Student: The target is a MazG nucleotide pyrophosphohydrolase domain-containing protein from Rhizobium.

Target sequence: MDMEVPKLRELGEPERQAVLERLAVTLKRTAQWAADEGDEALEMVMASVGRALLSVANDISSSEDILLAEDVAIRALSLMTSFHCRHPHYPLGPALH

Starting minibinder: MSDIKKYASIEDDDEADEYAKRVLHSGNYANAEEFSGALKFHLKTLILELRASKDKSSPEYIKKRRRAKRIIRLLHKEGLISDEEAERFMKLL

Co-folded model of the target and the binder:
Amino acid sequence: MDMEVPKLRELGEPERQAVLERLAVTLKRTAQWAADEGDEALEMVMASVGRALLSVANDISSSEDILLAEDVAIRALSLMTSFHCRHPHYPLGPALH
Amino acid sequence: MSDIKKYASIEDDDEADEYAKRVLHSGNYANAEEFSGALKFHLKTLILELRASKDKSSPEYIKKRRRAKRIIRLLHKEGLISDEEAERFMKLL
Repeated sequence: MDMEVPKLRELGEPERQAVLERLAVTLKRTAQWAADEGDEALEMVMASVGRALLSVANDISSSEDILLAEDVAIRALSLMTSFHCRHPHYPLGPALH
Repeated sequence: MSDIKKYASIEDDDEADEYAKRVLHSGNYANAEEFSGALKFHLKTLILELRASKDKSSPEYIKKRRRAKRIIRLLHKEGLISDEEAERFMKLL
């Protein structure tokens, strides 16, 4: 399973939107699993990031927004990877592309 | 991580500031360092939401922007972000 975030600044607009939307869905799902394991802080962080990335996916306006979204996405993916290492029975999501 | 959830749940900005200060100054250096990283990440997430928002006059937007400013000021005063970082974050608001 591919848990990497492509460089958003190197994608065309529709590809960037699709990646961000898919990441947002994956974050929401992983947030629920974190809640099921009692990790309320991780649940909150993943849910919040998922909402933020979804909002940006629908209204990207500047290279600064793209870089900020990339930075946030990379850190969020690191948290999801760590979660899956601790709880390997949860299925990995489909590749972000 | 549970400290960041508690921080985020506090509605009043002054109470949230005082809670964050207590965590940062608790004497538990490992926990304080973890909280500062979580607070920086929370700030970046808030900024991203603010910049993507279509309704910049709503009460929700105004409250979120005010909280983001509070976080920038707190991080800067605590020496957790540089003058340059604080200025850049403020410009994005």

Tutor: All the structures and binding effects here are computed, so however plausible they seem, none is a measurement.

Student: What does L48V, in the binder's third helix, do?

Tutor: It is predicted to destabilize the complex. L48 rests among the target's A52, V56, L68, A69 and V72, and with valine the calculation finds no reliable binding arrangement. Valine is a carbon shorter and probably cannot fill this nonpolar pocket. The starting design remains the incumbent, the best so far.

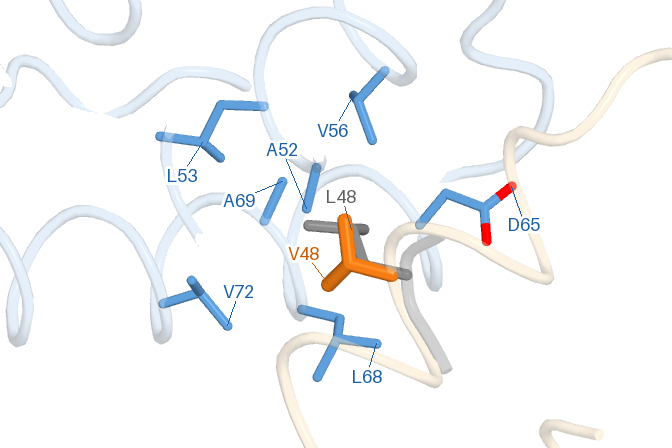
L48V near target A52, V56, L68, A69 and V72, with the old side chain gray, the new one orange and target residues blue. These views use one predicted model apiece and draw its polar contacts as dashes; the text goes by what most predictions agree on, which may be fewer bonds.

Student: And L92S, in the fifth helix?

Tutor: It is predicted to be tolerated, with no real gain. The leucine lies against target E64, while serine makes no lasting contact with the target. That peripheral contact seems to matter little, and the incumbent stays.

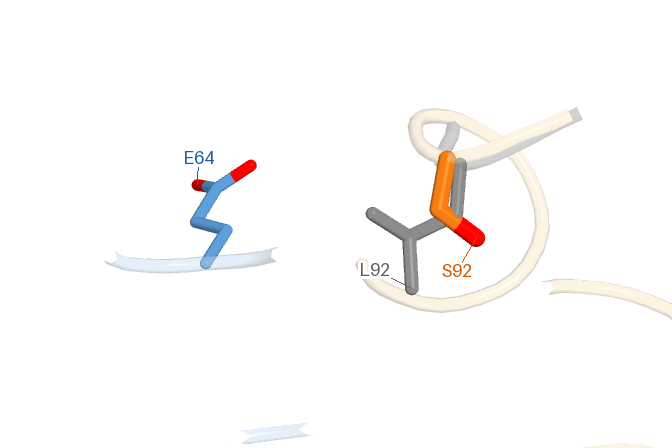
L92S beside target E64.

Student: How does E49I fare, back in the third helix?

Tutor: It scores level with the incumbent and is not kept. Glutamate and isoleucine both touch target A52, so trading the charge for a nonpolar group brings no new partner.

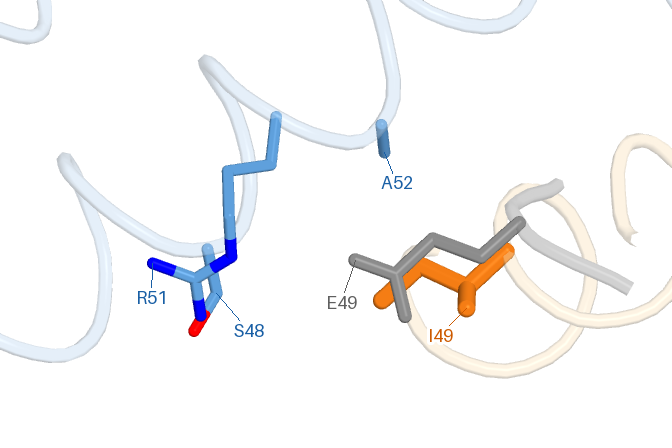
E49I with target S48, R51 and A52.

Student: What about L48Y?

Tutor: The calculation strongly disfavors it. Leucine's fit between target A52, V56, L68, A69 and V72 gives way to an uncertain placement of the binder. I infer that a rigid ring with a polar hydroxyl is too bulky for that space.

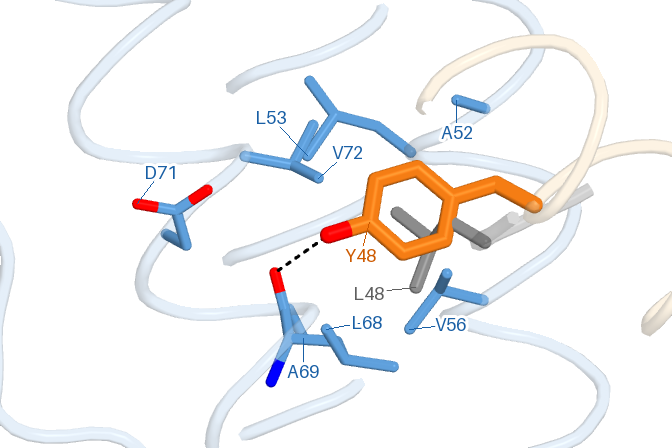
L48Y among target A52, L53, V56, L68, A69 and V72.

Student: Does A8L, in the first helix, change anything?

Tutor: Affinity is expected to stay about the same. Alanine only grazes target M44, and the larger leucine does no more, so the extra nonpolar surface seems to go unused. A8 stays.

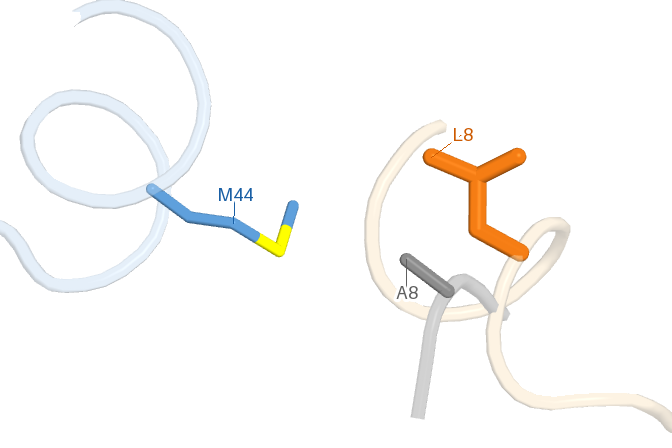
A8L next to target M44.

Student: What happens with A52H, in the binder's third helix?

Tutor: It is predicted to stabilize the complex and becomes the incumbent. Alanine lies against target S55 and V56. Histidine keeps those neighbors, reaches D59 and S61, and hydrogen bonds to the target's D59 and D65. Binder E49 also gains a salt bridge with target R51, and L48 now touches D65. A polar ring suits these acidic neighbors, though that need not be the source of the gain.

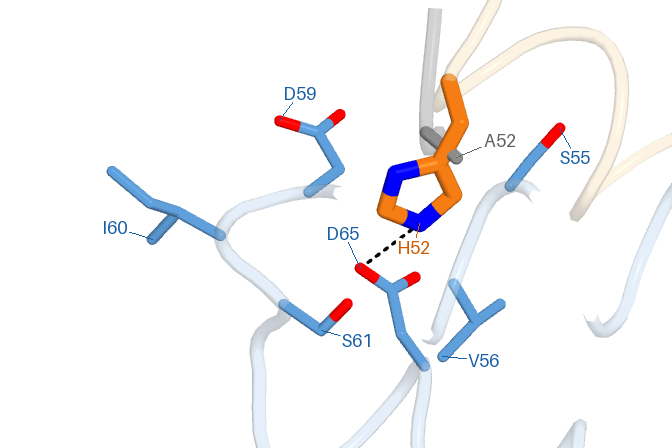
A52H with target S55, V56, D59, S61 and D65.

Student: With H52 in place, what does L48K do?

Tutor: It is predicted to be very damaging. In this incumbent L48 contacts target A52, D65, L68 and A69, but the lysine mutant has no dependable docking. Even with D65 nearby, burying a charge in mostly nonpolar surroundings is probably too costly.

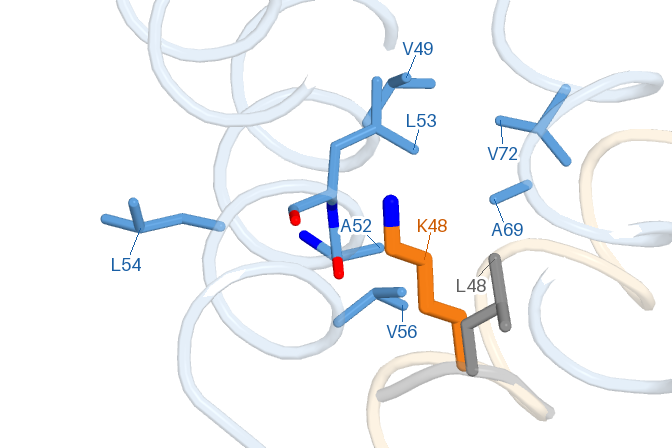
L48K laid onto the earlier design's pose, near target A52, L53, V56, A69 and V72.

Student: And T45A, one helical turn earlier?

Tutor: This mutant scores below the incumbent. Threonine touches target S48 and V49, whereas alanine retains only V49. Elsewhere, binder S2 and I4 pick up target A41, but the salt bridge from binder K5 to target E40 goes, as does L48's contact with D65. The smaller side chain plausibly leaves this stretch of target helix poorly covered.

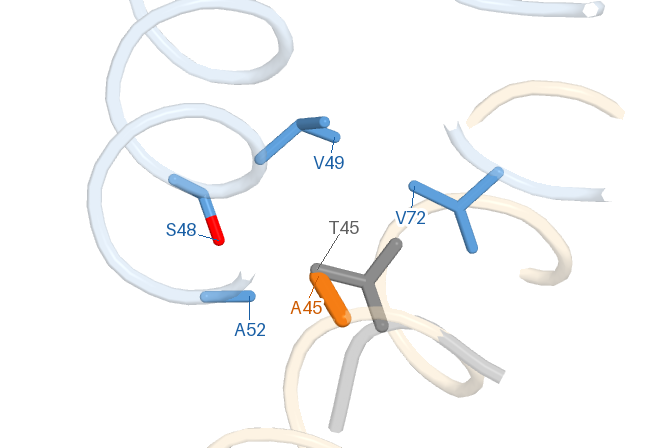
T45A with target S48, V49, A52 and V72.

Student: How about F41H, another turn back along that helix?

Tutor: It is expected to reduce affinity sharply. F41 lies against target V45, V49, V72, R75 and A76, and with histidine no trustworthy pose emerges. A smaller, polar ring is presumably a poor partner for this valine-rich patch.

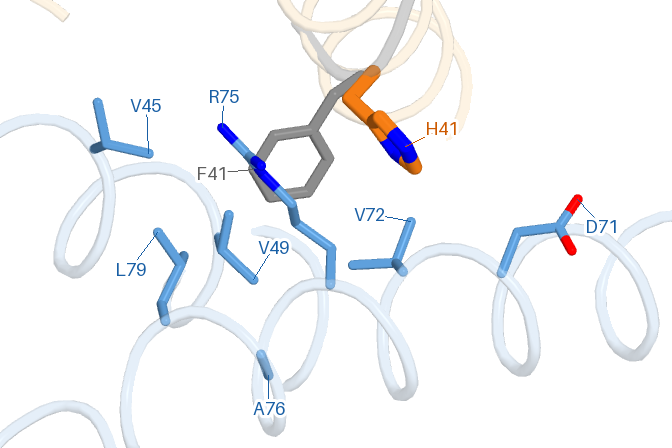
F41H among target V45, V49, V72, R75 and A76.

Student: What does the calculation make of L48M?

Tutor: It disfavors it heavily. Leucine sits against target A52, D65, L68 and A69, while the methionine mutant cannot be placed with confidence. Methionine is nonpolar too, so the pocket may need a compact, branched shape as well as hydrophobicity.

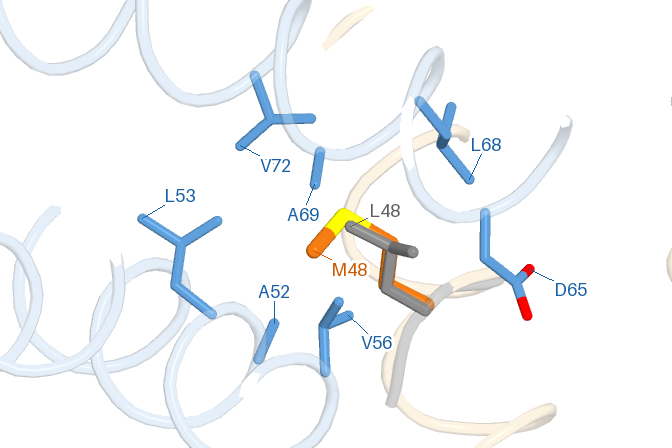
L48M near target A52, D65, L68, A69 and V72.

Student: And F41W?

Tutor: It is predicted to destabilize the complex, though less severely than F41H. Tryptophan keeps phenylalanine's partners, adds target L79 and hydrogen bonds to the backbone of V72. Those additions do not explain the loss. Perhaps the larger ring fits awkwardly, and the patch prefers one of phenylalanine's size with no polar group. F41 stays.

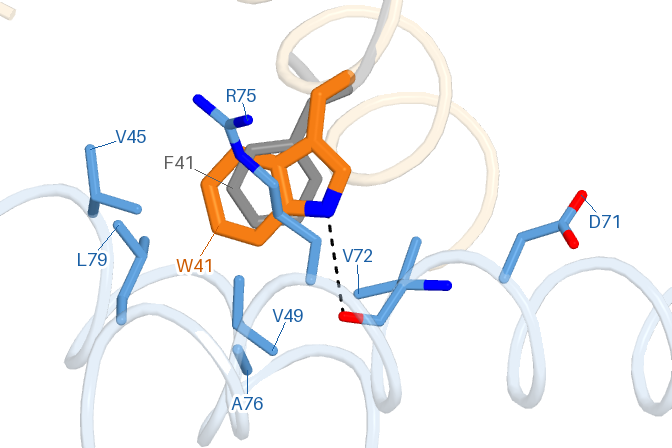
F41W among target V45, V49, V72, R75, A76 and L79.

Student: What about E34D, earlier in the third helix?

Tutor: It is predicted to be neutral and is not adopted. Glutamate has no persistent target contact, and aspartate merely brushes target R75, while binder H52 settles against D65. The charge is unchanged and the position seems too peripheral to matter.

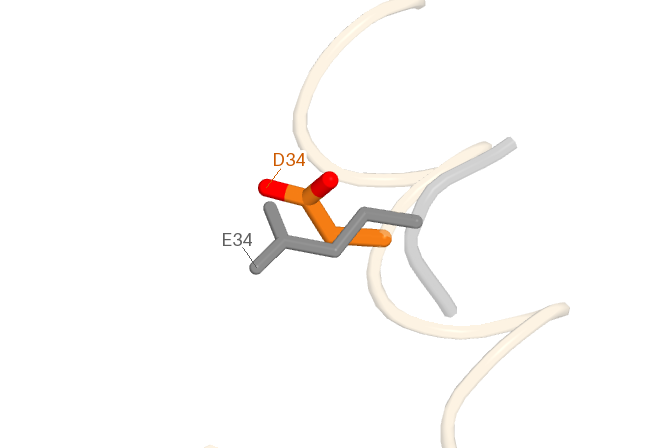
E34D, with no target residue close enough to be drawn.

Student: How does H52G turn out?

Tutor: It is expected to enhance affinity greatly, and it becomes the incumbent. Glycine only skims target S55 and V56, giving up histidine's contacts with D59 and S61 and its hydrogen bonds. The salt bridges from binder K5 to target E40 and binder R88 to target E64 also go, along with L48's contact with D65, while binder I4 gains M44.

Student: How can that help?

Tutor: The contacts do not explain it. Having no side chain may let the helix seat differently, but since histidine scores above alanine, smaller is not simply better here.

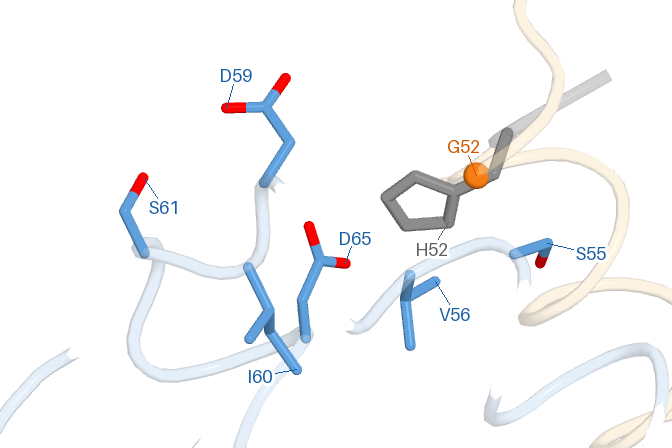
H52G with target S55, V56, D59, S61 and D65.

Student: With G52 carried forward, what does L48I do?

Tutor: It is predicted to be tolerated, scoring about the same. Isoleucine keeps leucine's contacts with target A52, V56, L68, A69 and V72. The backbone of binder E49, G52 and S53 gains hydrogen bonds to target S55, while binder K44 loses its close contact with D71. Matching leucine's volume with a branched hydrocarbon seems sufficient, but the incumbent keeps L48.

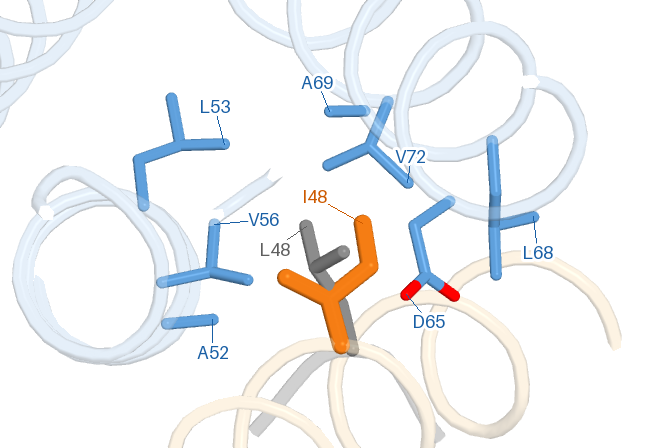
L48I among target A52, V56, L68, A69 and V72.

Student: And A8T?

Tutor: The calculation has no clear preference, so alanine stays. Both residues now rest against target M44. Together with A8L, this suggests an undemanding position.

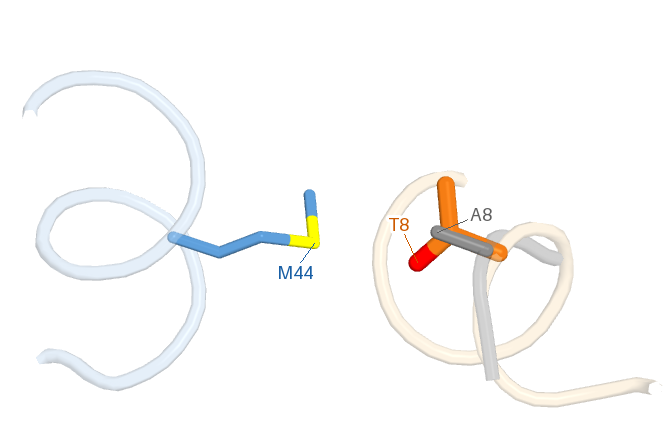
A8T next to target M44.

Student: What about K5I, also in the first helix?

Tutor: That replacement is predicted to be damaging. Lysine lies along target E40, A41 and M44, and isoleucine loses E40. Binder I4 and A8 also let go of M44, and F41 of target V45. This incumbent lacks the salt bridge to E40, so its loss is not the cause. Lysine's long, positive side chain may still help position the first helix beside that acidic residue.

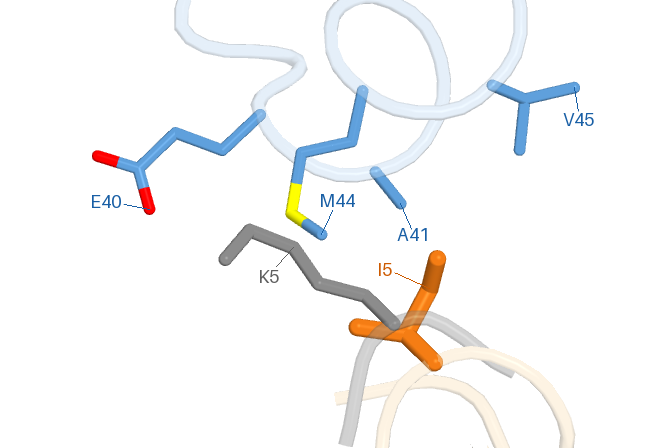
K5I with target E40, A41, M44 and V45.

Student: How does L48Y do in the G52 background?

Tutor: It scores far below the incumbent. Leucine's contacts with target A52, V56, L68, A69 and V72 again give way to an unreliable pose. Glycine one turn away apparently does not make the pocket any more receptive to a ring.

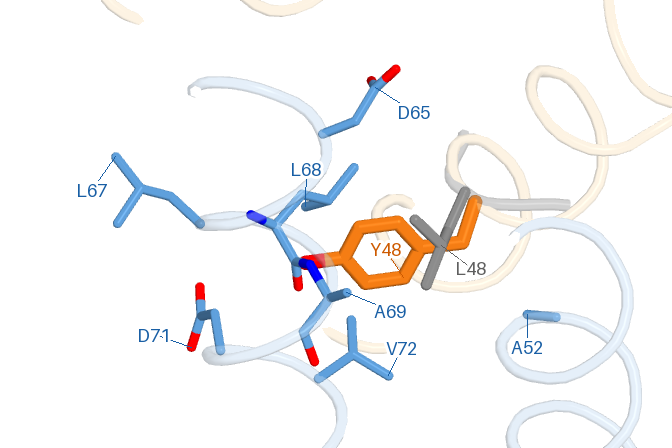
L48Y laid onto the earlier design's pose, near target A52, D65, L68, A69 and V72.

Student: And T45Y?

Tutor: It is favored by the calculation and becomes the incumbent. Tyrosine keeps threonine's contacts with target S48 and V49 and extends to V72. Binder K5 regains its salt bridge with E40, although I4 loses M44 and F41 loses A76. Since alanine scores below threonine here, I infer that this position benefits from covering more of the target's nonpolar surface.

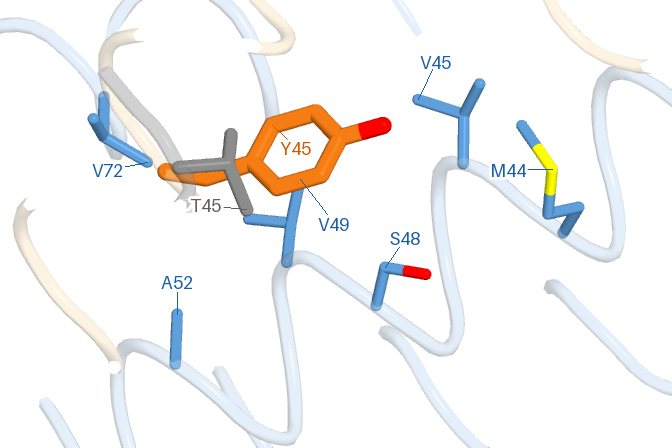
T45Y with target V45, S48, V49, A52 and V72.

Student: With Y45 in place, what does L48D do?

Tutor: It is predicted to destabilize the complex severely. Leucine now nestles among target A52, L53, V56, L68, A69 and V72, and aspartate leaves no convincing bound arrangement. A short, negative side chain would probably underfill the pocket and shed its water without compensation.

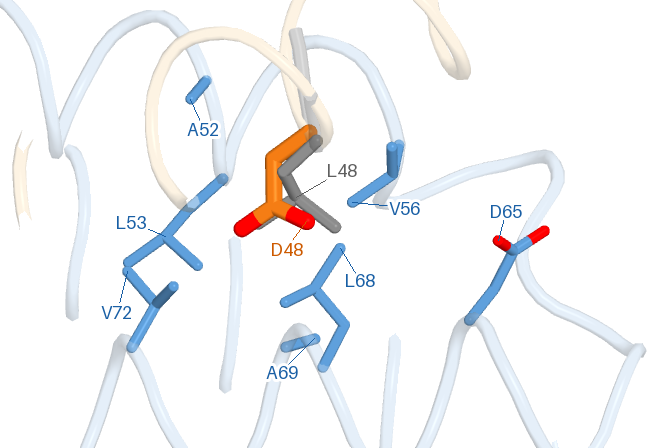
L48D laid onto the earlier design's pose, near target A52, L53, V56, L68, A69 and V72.

Student: Which design comes out best overall?

Tutor: The one with T45Y/A52G, its glycine reached by way of histidine. It scores far above the starting design, and its interface is predicted with confidence.

Final sequence: MSDIKKYASIEDDDEADEYAKRVLHSGNYANAEEFSGALKFHLKYLILELRGSKDKSSPEYIKKRRRAKRIIRLLHKEGLISDEEAERFMKLL

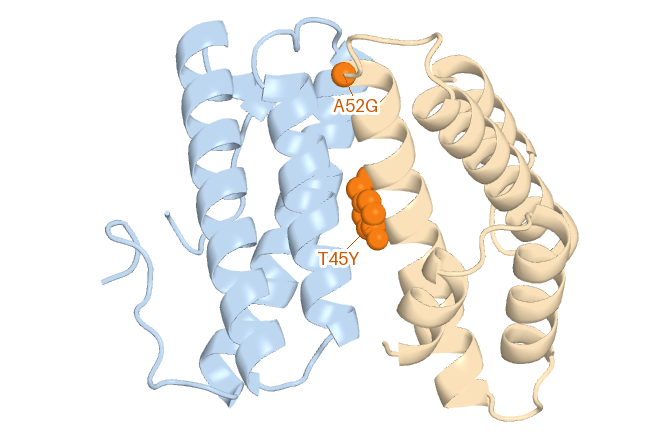
The whole final complex, with the target pale blue, the binder pale orange and side chains that differ from the start shown as orange spheres.

Student: So what does this target want from a binder?

Tutor: The predictions favor a binder whose third helix lays well-fitted side chains across the target's nonpolar helical surface. Binder position 48 needs leucine or isoleucine for the pocket around target A52, V56, L68, A69 and V72. Position 41 does best with phenylalanine against V45, V49, V72 and R75. Between them, position 45 favors tyrosine, covering S48, V49 and V72. Glycine is the preferred residue among those tried at 52, for reasons the contacts leave open.

Around this core, the predictions favor keeping binder K5 beside target E40. Binder K44, E49 and R51 form modelled salt bridges with target D71, R51 and D65, respectively, though only E49 is tested, and it appears dispensable before the other changes. Replacements at binder positions 8, 34 and 92 make little difference.

The calculation disfavors a charge, a ring, methionine or the shorter valine at 48, histidine or tryptophan at 41, alanine at 45 and isoleucine at 5. Extra contacts or hydrogen bonds alone do not ensure better predicted binding, as W41 and the comparison of H52 with G52 show.